An arginine on an exposed loop marks one edge of this site on a bacterial ferritin-like domain-containing protein. Beside it lies a helical surface rich in lysines. The binder is a helical minibinder of 84 residues. All structures and binding outcomes described here come from computation, not from measurement.

Target sequence: MELETLRDLYIHELKDLLSAENQLIKALPKMRKAAKNRQLANAFNQHHKQTKQQAKRLEQILKRNDASTRAPKCEGMEGLIAEGDKMSKEDAQDDVRDAGLIASAQRVEHYEIAGYGCARTYAQLLGDKQGARTLDMTLREEAATDK

Starting binder: MSLSLEALYDLLRSLIRGGADIDEIHDAVYDLFREYLSPDDASDVTLYAKHKAIEYDDFDEMSDAEIYALAERVYDAYLRAKSR

Here is the predicted structure of the unmutated complex.
Amino acid sequence: MELETLRDLYIHELKDLLSAENQLIKALPKMRKAAKNRQLANAFNQHHKQTKQQAKRLEQILKRNDASTRAPKCEGMEGLIAEGDKMSKEDAQDDVRDAGLIASAQRVEHYEIAGYGCARTYAQLLGDKQGARTLDMTLREEAATDK
Amino acid sequence: MSLSLEALYDLLRSLIRGGADIDEIHDAVYDLFREYLSPDDASDVTLYAKHKAIEYDDFDEMSDAEIYALAERVYDAYLRAKSR
């Protein structure tokens, strides 16, 4: 009853990713402030800028597919952000806290890589070539940030 | 019949001070605009509002003046959509 077609699954995944990106847009400035290492803070700032564009790309794909941009909360990303927030508040040496923030960020990035990979495959199977190219762009950005 | 700038400002301030996430802001603002605009126009103005809000580095820390400026920009977009 939930998802009857591959298109339903595609739209569902796009909305889940949009919620994830929207949550991350709010979380990344807070992670940047918690980071003590300047290079790490700069990486969070760059990721924040990329995430804003990635959300816009998802909105555009949804609109081209005649789907609402209303995005139910992604519970997976909510959990990852909560774990990252908890880590940022640990009573730890700055280097240890920064390492924890990096680990949290890597979990987030890999969650997104999996989601964008699936969405790109769905776009390809459905013939949404423009959607597939757009999702591939985002996937490449996430892979680069992971390094 | 028509939305006031102050009502829009009050909603935005309430959401931001309450710690609303972006999707909660989207939904509340969309629901407000749907009282005055078609579904398509409300969606467009709501996305405009979202995009302008996220131009702020950390919108949880926006001052009342910054929230009011955001409301003014969004209200201008609303007026343009309503005149169509």

The binder's second helix faces target Asn22, Ile25, Thr69 and Arg70, and its third runs past target Lys52, Lys56, Glu59 and Lys63. An acidic binder loop meets target Lys26, Lys30 and Lys33. Each trial makes mutations in the best design so far and is compared with it.

## Trial 1: Position 19

Predicted affinity for the target improves after Gly19→Ile. The glycine, in a binder loop, makes a backbone hydrogen bond to target Lys26, whereas isoleucine only grazes that lysine here. The contacts do not explain the gain. Ile19 is carried forward.

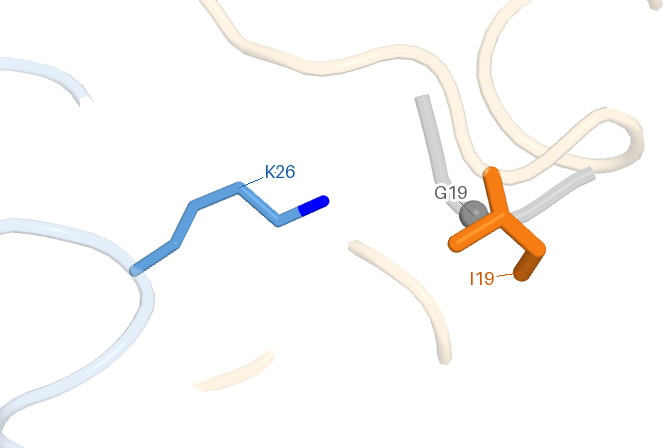
Gly19→Ile beside target Lys26, with the old side chain gray, the new one orange and target residues blue. Dashes in these pictures mark polar contacts in a single prediction; only those that persist from model to model count as bonds in the text.

## Trial 2: Positions 22, 51 and 54

The computed outcome for Ile22→Trp, His51→Trp and Ile54→Gln is a large loss. Binder Trp22 keeps contact with target Asn22 and Ile25 but not Lys26. Trp51 reproduces the histidine's contacts with target Lys56 and Glu59, while Gln54 keeps a backbone hydrogen bond to target Lys52 but stops packing against it. Binder Asp57 also loses its salt bridge to target Arg32. Replacing both isoleucines around target Ile25 may spoil a close nonpolar fit, though no single mutation can be blamed.

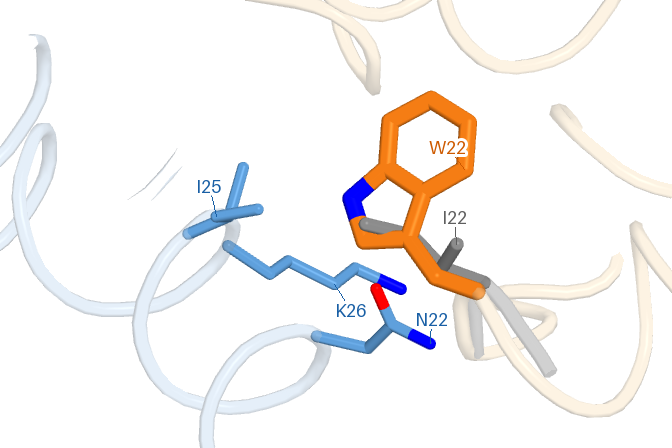
Ile22→Trp with target Asn22, Ile25 and Lys26.

## Trial 3: Positions 30, 31 and 51

Together, Tyr30→Asn, Asp31→Glu and His51→Phe strongly disfavor binding in the model. Beforehand, binder Tyr30 brushes target Arg70, Asp31 forms a salt bridge with it, and His51 hydrogen-bonds to target Glu59. Phenylalanine cannot make that hydrogen bond, which may contribute. The variant cannot be placed reliably on the target, so its contacts are unknown.

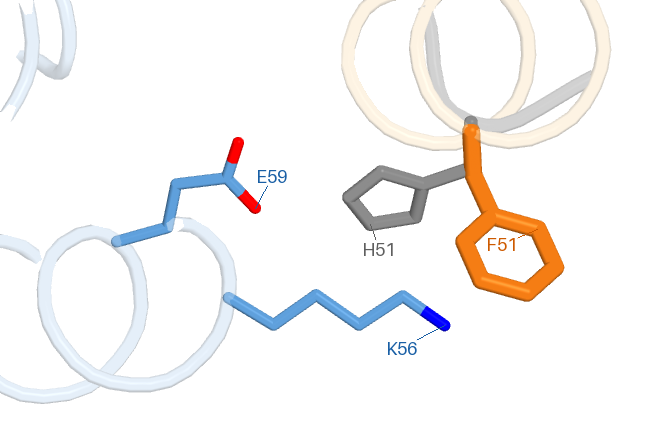
His51→Phe, laid onto the earlier design's pose, with target Lys56 and Glu59.

## Trial 4: Positions 23 and 60

Asp23→Thr with Asp60→Glu is expected to weaken binding. Binder Asp23 packs against target Asn22 and hydrogen-bonds to it, while threonine makes only glancing contact. In the acidic loop, Glu60 reaches target Lys30 as well as Lys26, but neighboring Phe59 loses its contact with Lys26. The extra charge pair apparently fails to offset the losses. Neither mutation is kept.

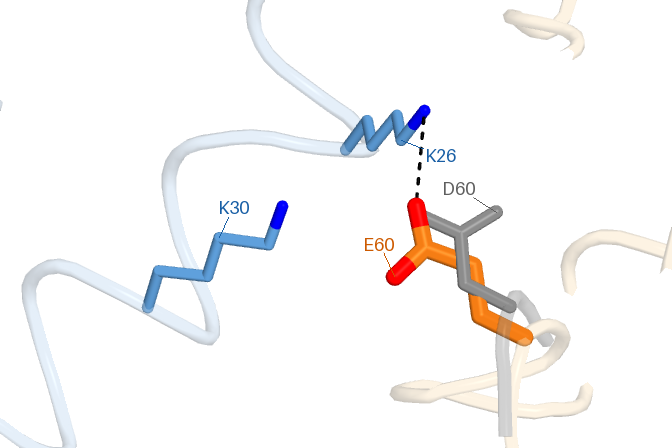
Asp60→Glu with target Lys26 and Lys30.

## Trial 5: Positions 21, 53 and 69

Modelled affinity rises after Asp21→Gln, Ala53→Leu and Ala69→Arg. Binder loop residue 21 trades a salt bridge to target Lys73 for light contact with target Gln23 and Lys26. Binder residues 53 and 69, in the third and fourth helices, have no steady target contact before or after. The contacts leave the gain unexplained, although the Lys73 bridge appears dispensable. All three mutations are carried forward.

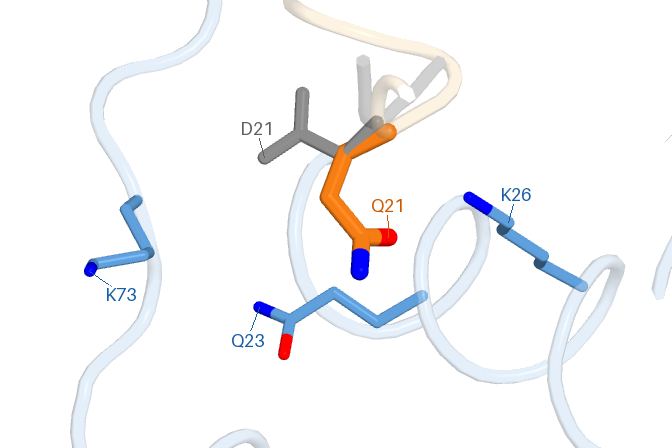
Asp21→Gln with target Gln23, Lys26 and Lys73.

## Trial 6: Positions 18 and 43

Against the best design so far, the predicted result of Gly18→Ser and Ser43→Glu is a loss. Binder residue 18 makes no lasting target contact in either form. Ser43 only skims target Lys63 and Thr69, whereas Glu43 packs against Thr69 and hydrogen-bonds to it, backbone included. Binder His26 meanwhile loses its packing there. The glutamate may crowd the histidine, or the binder's first helix may need the flexibility of glycine.

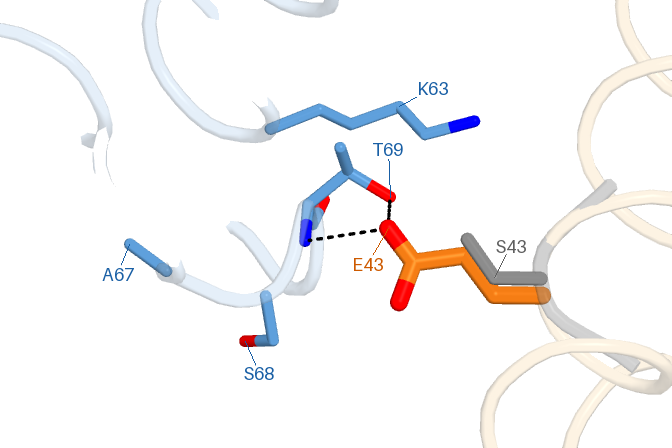
Ser43→Glu with target Lys63, Ala67, Ser68 and Thr69.

## Trial 7: Position 82

Lys82→Ala has an essentially neutral influence on computed binding. Neither side chain, near the end of the binder's fourth helix, engages the target steadily, which fits the result. Lys82 stays.

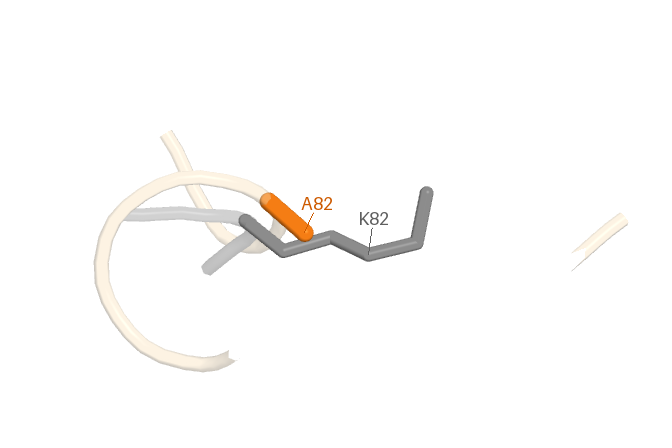
Lys82→Ala, with no target residue close enough to draw.

## Trial 8: Position 27

Asp27→Ser is expected to weaken binding. From the binder's second helix, aspartate both packs against target Arg70 and pairs with its charge. Serine offers only an uncharged hydrogen bond, and binder His26 loses its hydrogen bond to target Thr69. Binder Tyr30 now packs against the arginine, but apparently does not make up for the missing carboxylate. Asp27 is retained.

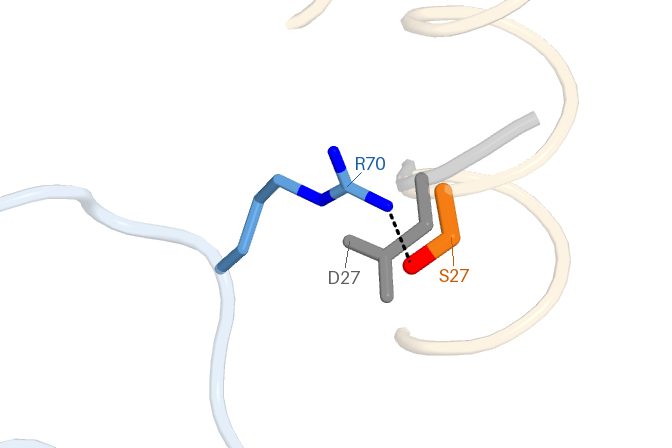
Asp27→Ser with target Arg70.

## Trial 9: Position 83

Predicted affinity is about the same after Ser83→Ala. This fourth-helix position has no steady target contact with or without its hydroxyl, and the mutation is not adopted.

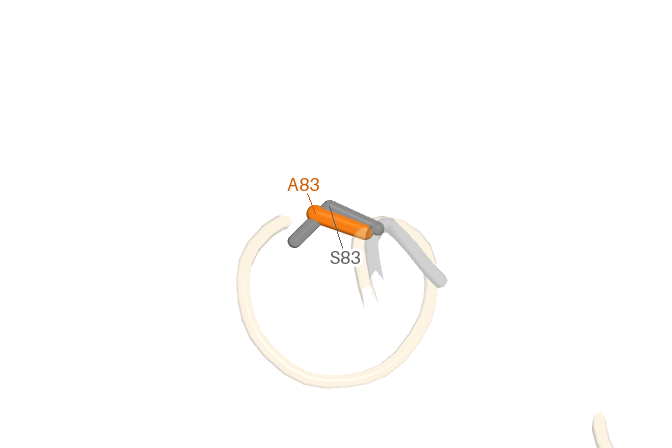
Ser83→Ala, with no target residue near enough to show.

## Trial 10: Positions 26 and 54

The modelled outcome for His26→Thr and Ile54→Asp is a large loss. Binder His26 had packed against target Thr69 and hydrogen-bonded to it, while Ile54 had rested on target Ile25 and Lys52. The variant has no dependable pose. Threonine may be too short to replace histidine, and a carboxylate is a poor partner for nonpolar Ile25, but the two effects cannot be separated.

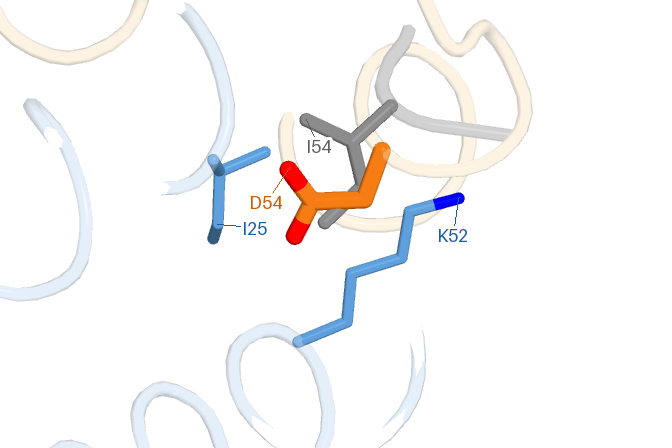
Ile54→Asp, laid onto the earlier design's pose, with target Ile25 and Lys52.

## Trial 11: Position 61

Glu61→Lys has little influence on predicted binding. A salt bridge from the binder's acidic loop to target Lys33 gives way to two neighboring positive charges. Water may screen these flexible side chains, and binder Asp58 offers Lys33 another partner. Glu61 remains.

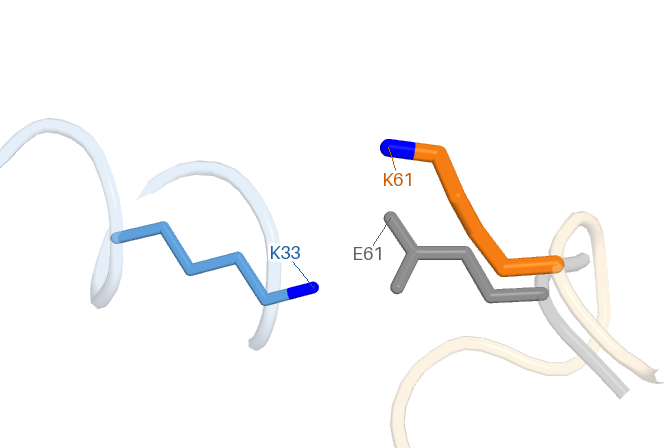
Glu61→Lys with target Lys33.

## Trial 12: Positions 20, 21 and 22

Ala20→Val, Gln21→Asp and Ile22→Val together are expected to reduce binding. Binder Val20 keeps the backbone hydrogen bond to target Lys26, and Asp21 restores the bridge to target Lys73. The shorter Val22 still touches target Asn22 but no longer Ile25. Binder Ile19 and Asp60 also lose their bonds to Lys26, and Asp57 its bridge to target Arg32. Poorer nonpolar packing is one plausible cause among several.

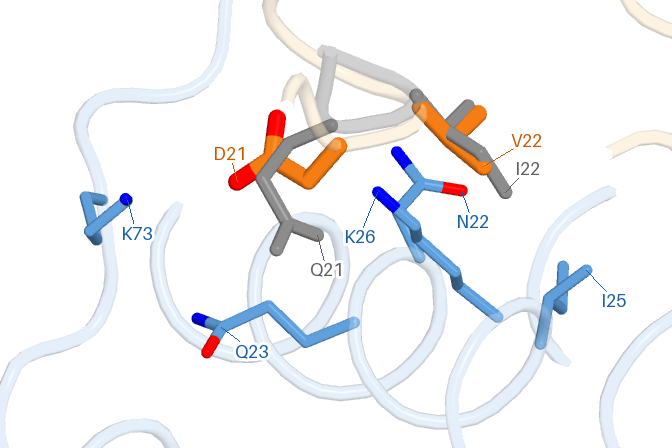
Ile22→Val and Gln21→Asp with target Asn22, Gln23, Ile25, Lys26 and Lys73.

## Trial 13: Position 32

Computed affinity is essentially unchanged after Leu32→Phe. Although it follows Asp31 in the binder's second helix, this position makes no persistent target contact with either side chain. Leu32 stays.

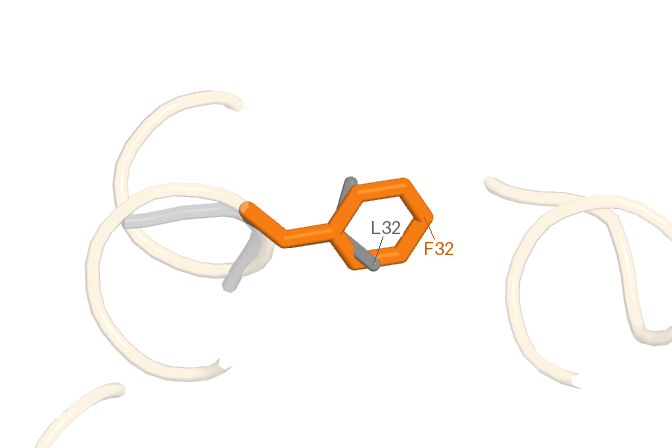
Leu32→Phe, with no target residue close enough to draw.

## Trial 14: Positions 31 and 57

For Asp31→Glu and Asp57→Phe, the prediction is a loss. Binder Glu31 preserves the salt bridge to target Arg70. In the loop, Phe57 exchanges a salt bridge to target Arg32 for packing against target Pro29, Arg32 and His48. Binder His26 also loses its hold on target Thr69. The ring may be a poor trade for the charge, or the longer glutamate may shift the second helix.

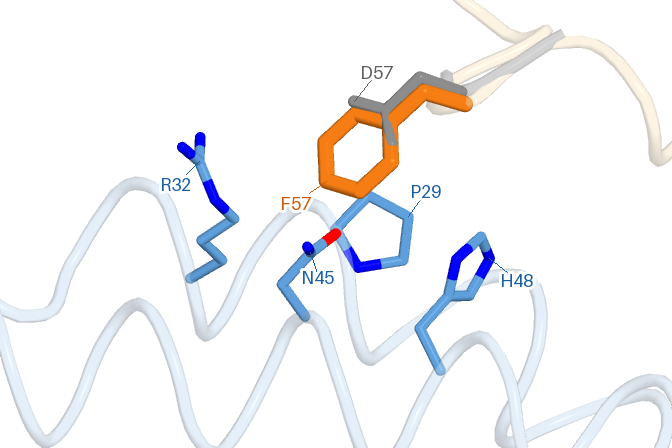
Asp57→Phe with target Pro29, Arg32, Asn45 and His48.

## Trial 15: Positions 27, 47 and 50

Asp27→Ile, Leu47→Phe and Lys50→Phe sharply disfavor modelled binding, and no trustworthy pose emerges. The nonpolar replacements cannot supply the salt bridge from binder Asp27 to target Arg70, or the bonds from binder Lys50 to target Glu59 and Asn22. Phenylalanine may also be too bulky where Leu47 fits against target Glu59, Lys63 and Thr69. Each mutation's share is unknown.

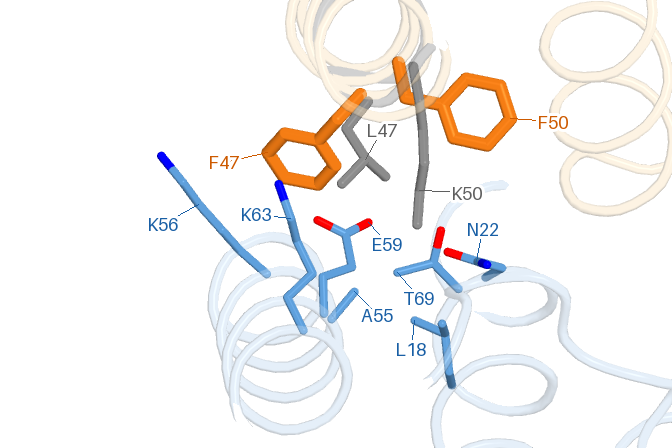
Leu47→Phe and Lys50→Phe, laid onto the earlier design's pose, with target Leu18, Asn22, Ala55, Lys56, Glu59, Lys63 and Thr69.

## Trial 16: Position 31

Asp31→Ser is expected to weaken binding. The salt bridge to target Arg70 disappears, serine finds no steady partner, and binder His26 stops packing against target Thr69. Together with trial 8, this suggests that the arginine is best served by two carboxylates, one helical turn apart. Asp31 is retained.

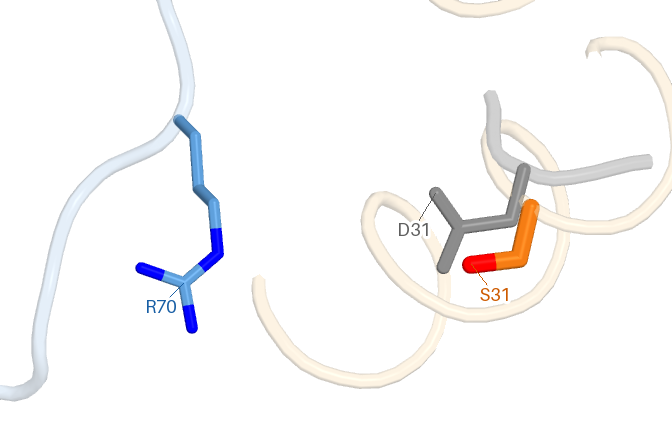
Asp31→Ser with target Arg70.

## Trial 17: Positions 19 and 35

Predicted affinity improves after Ile19→Gly and Glu35→Arg. In this comparison, both isoleucine and glycine at binder position 19 make the backbone hydrogen bond to target Lys26. Residue 35, in the binder's second helix, has no steady target contact in either form, so the contacts do not account for the gain. Trial 1 favored isoleucine, which hints that Arg35 is responsible, but it is never tested alone. Both mutations are kept.

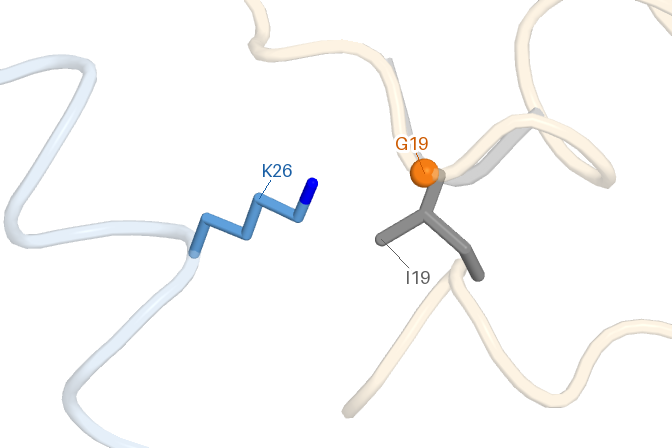
Ile19→Gly beside target Lys26.

## The resulting design

The design from trial 17 is the best overall, with a confidently modelled interface and predicted binding far better than at the start. It differs from the start by Asp21→Gln, Glu35→Arg, Ala53→Leu and Ala69→Arg. None of these makes a firm target contact, so they may act through the binder's fold or overall charge.

Final binder: MSLSLEALYDLLRSLIRGGAQIDEIHDAVYDLFRRYLSPDDASDVTLYAKHKLIEYDDFDEMSDAEIYRLAERVYDAYLRAKSR

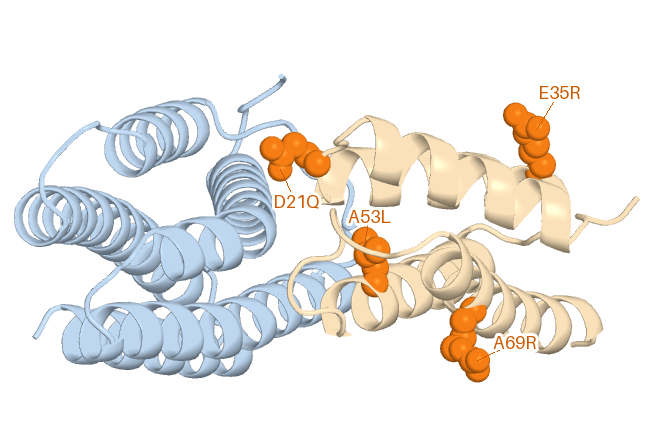
The final complex, with the target pale blue, the binder pale orange and side chains that differ from the start as orange spheres.

## What this target wants

The clearest predicted preference is for carboxylates at binder positions 27 and 31, both facing target Arg70, since serine at either one does worse. Evidence from combined mutations also favors isoleucines at binder positions 22 and 54 around target Ile25, and a compact leucine at 47. It supports hydrogen-bonding side chains for the target's polar residues: binder Asp23 for Asn22, His26 for Thr69, and Lys50 and His51 for Glu59.

The favored design also meets the target's basic residues with binder Asp44, Asp57, Asp58 and Asp60, and holds target Lys26 through the backbone of binder residues 19 and 20. Binder positions 32, 61, 82 and 83 tolerate the substitutions tried.

The predictions disfavor removing charge opposite Arg70 and, less certainly, placing large aromatic or ill-matched polar groups in the closely packed center. They give no reason to prize an added contact that comes at the expense of existing ones, particularly that between binder His26 and target Thr69.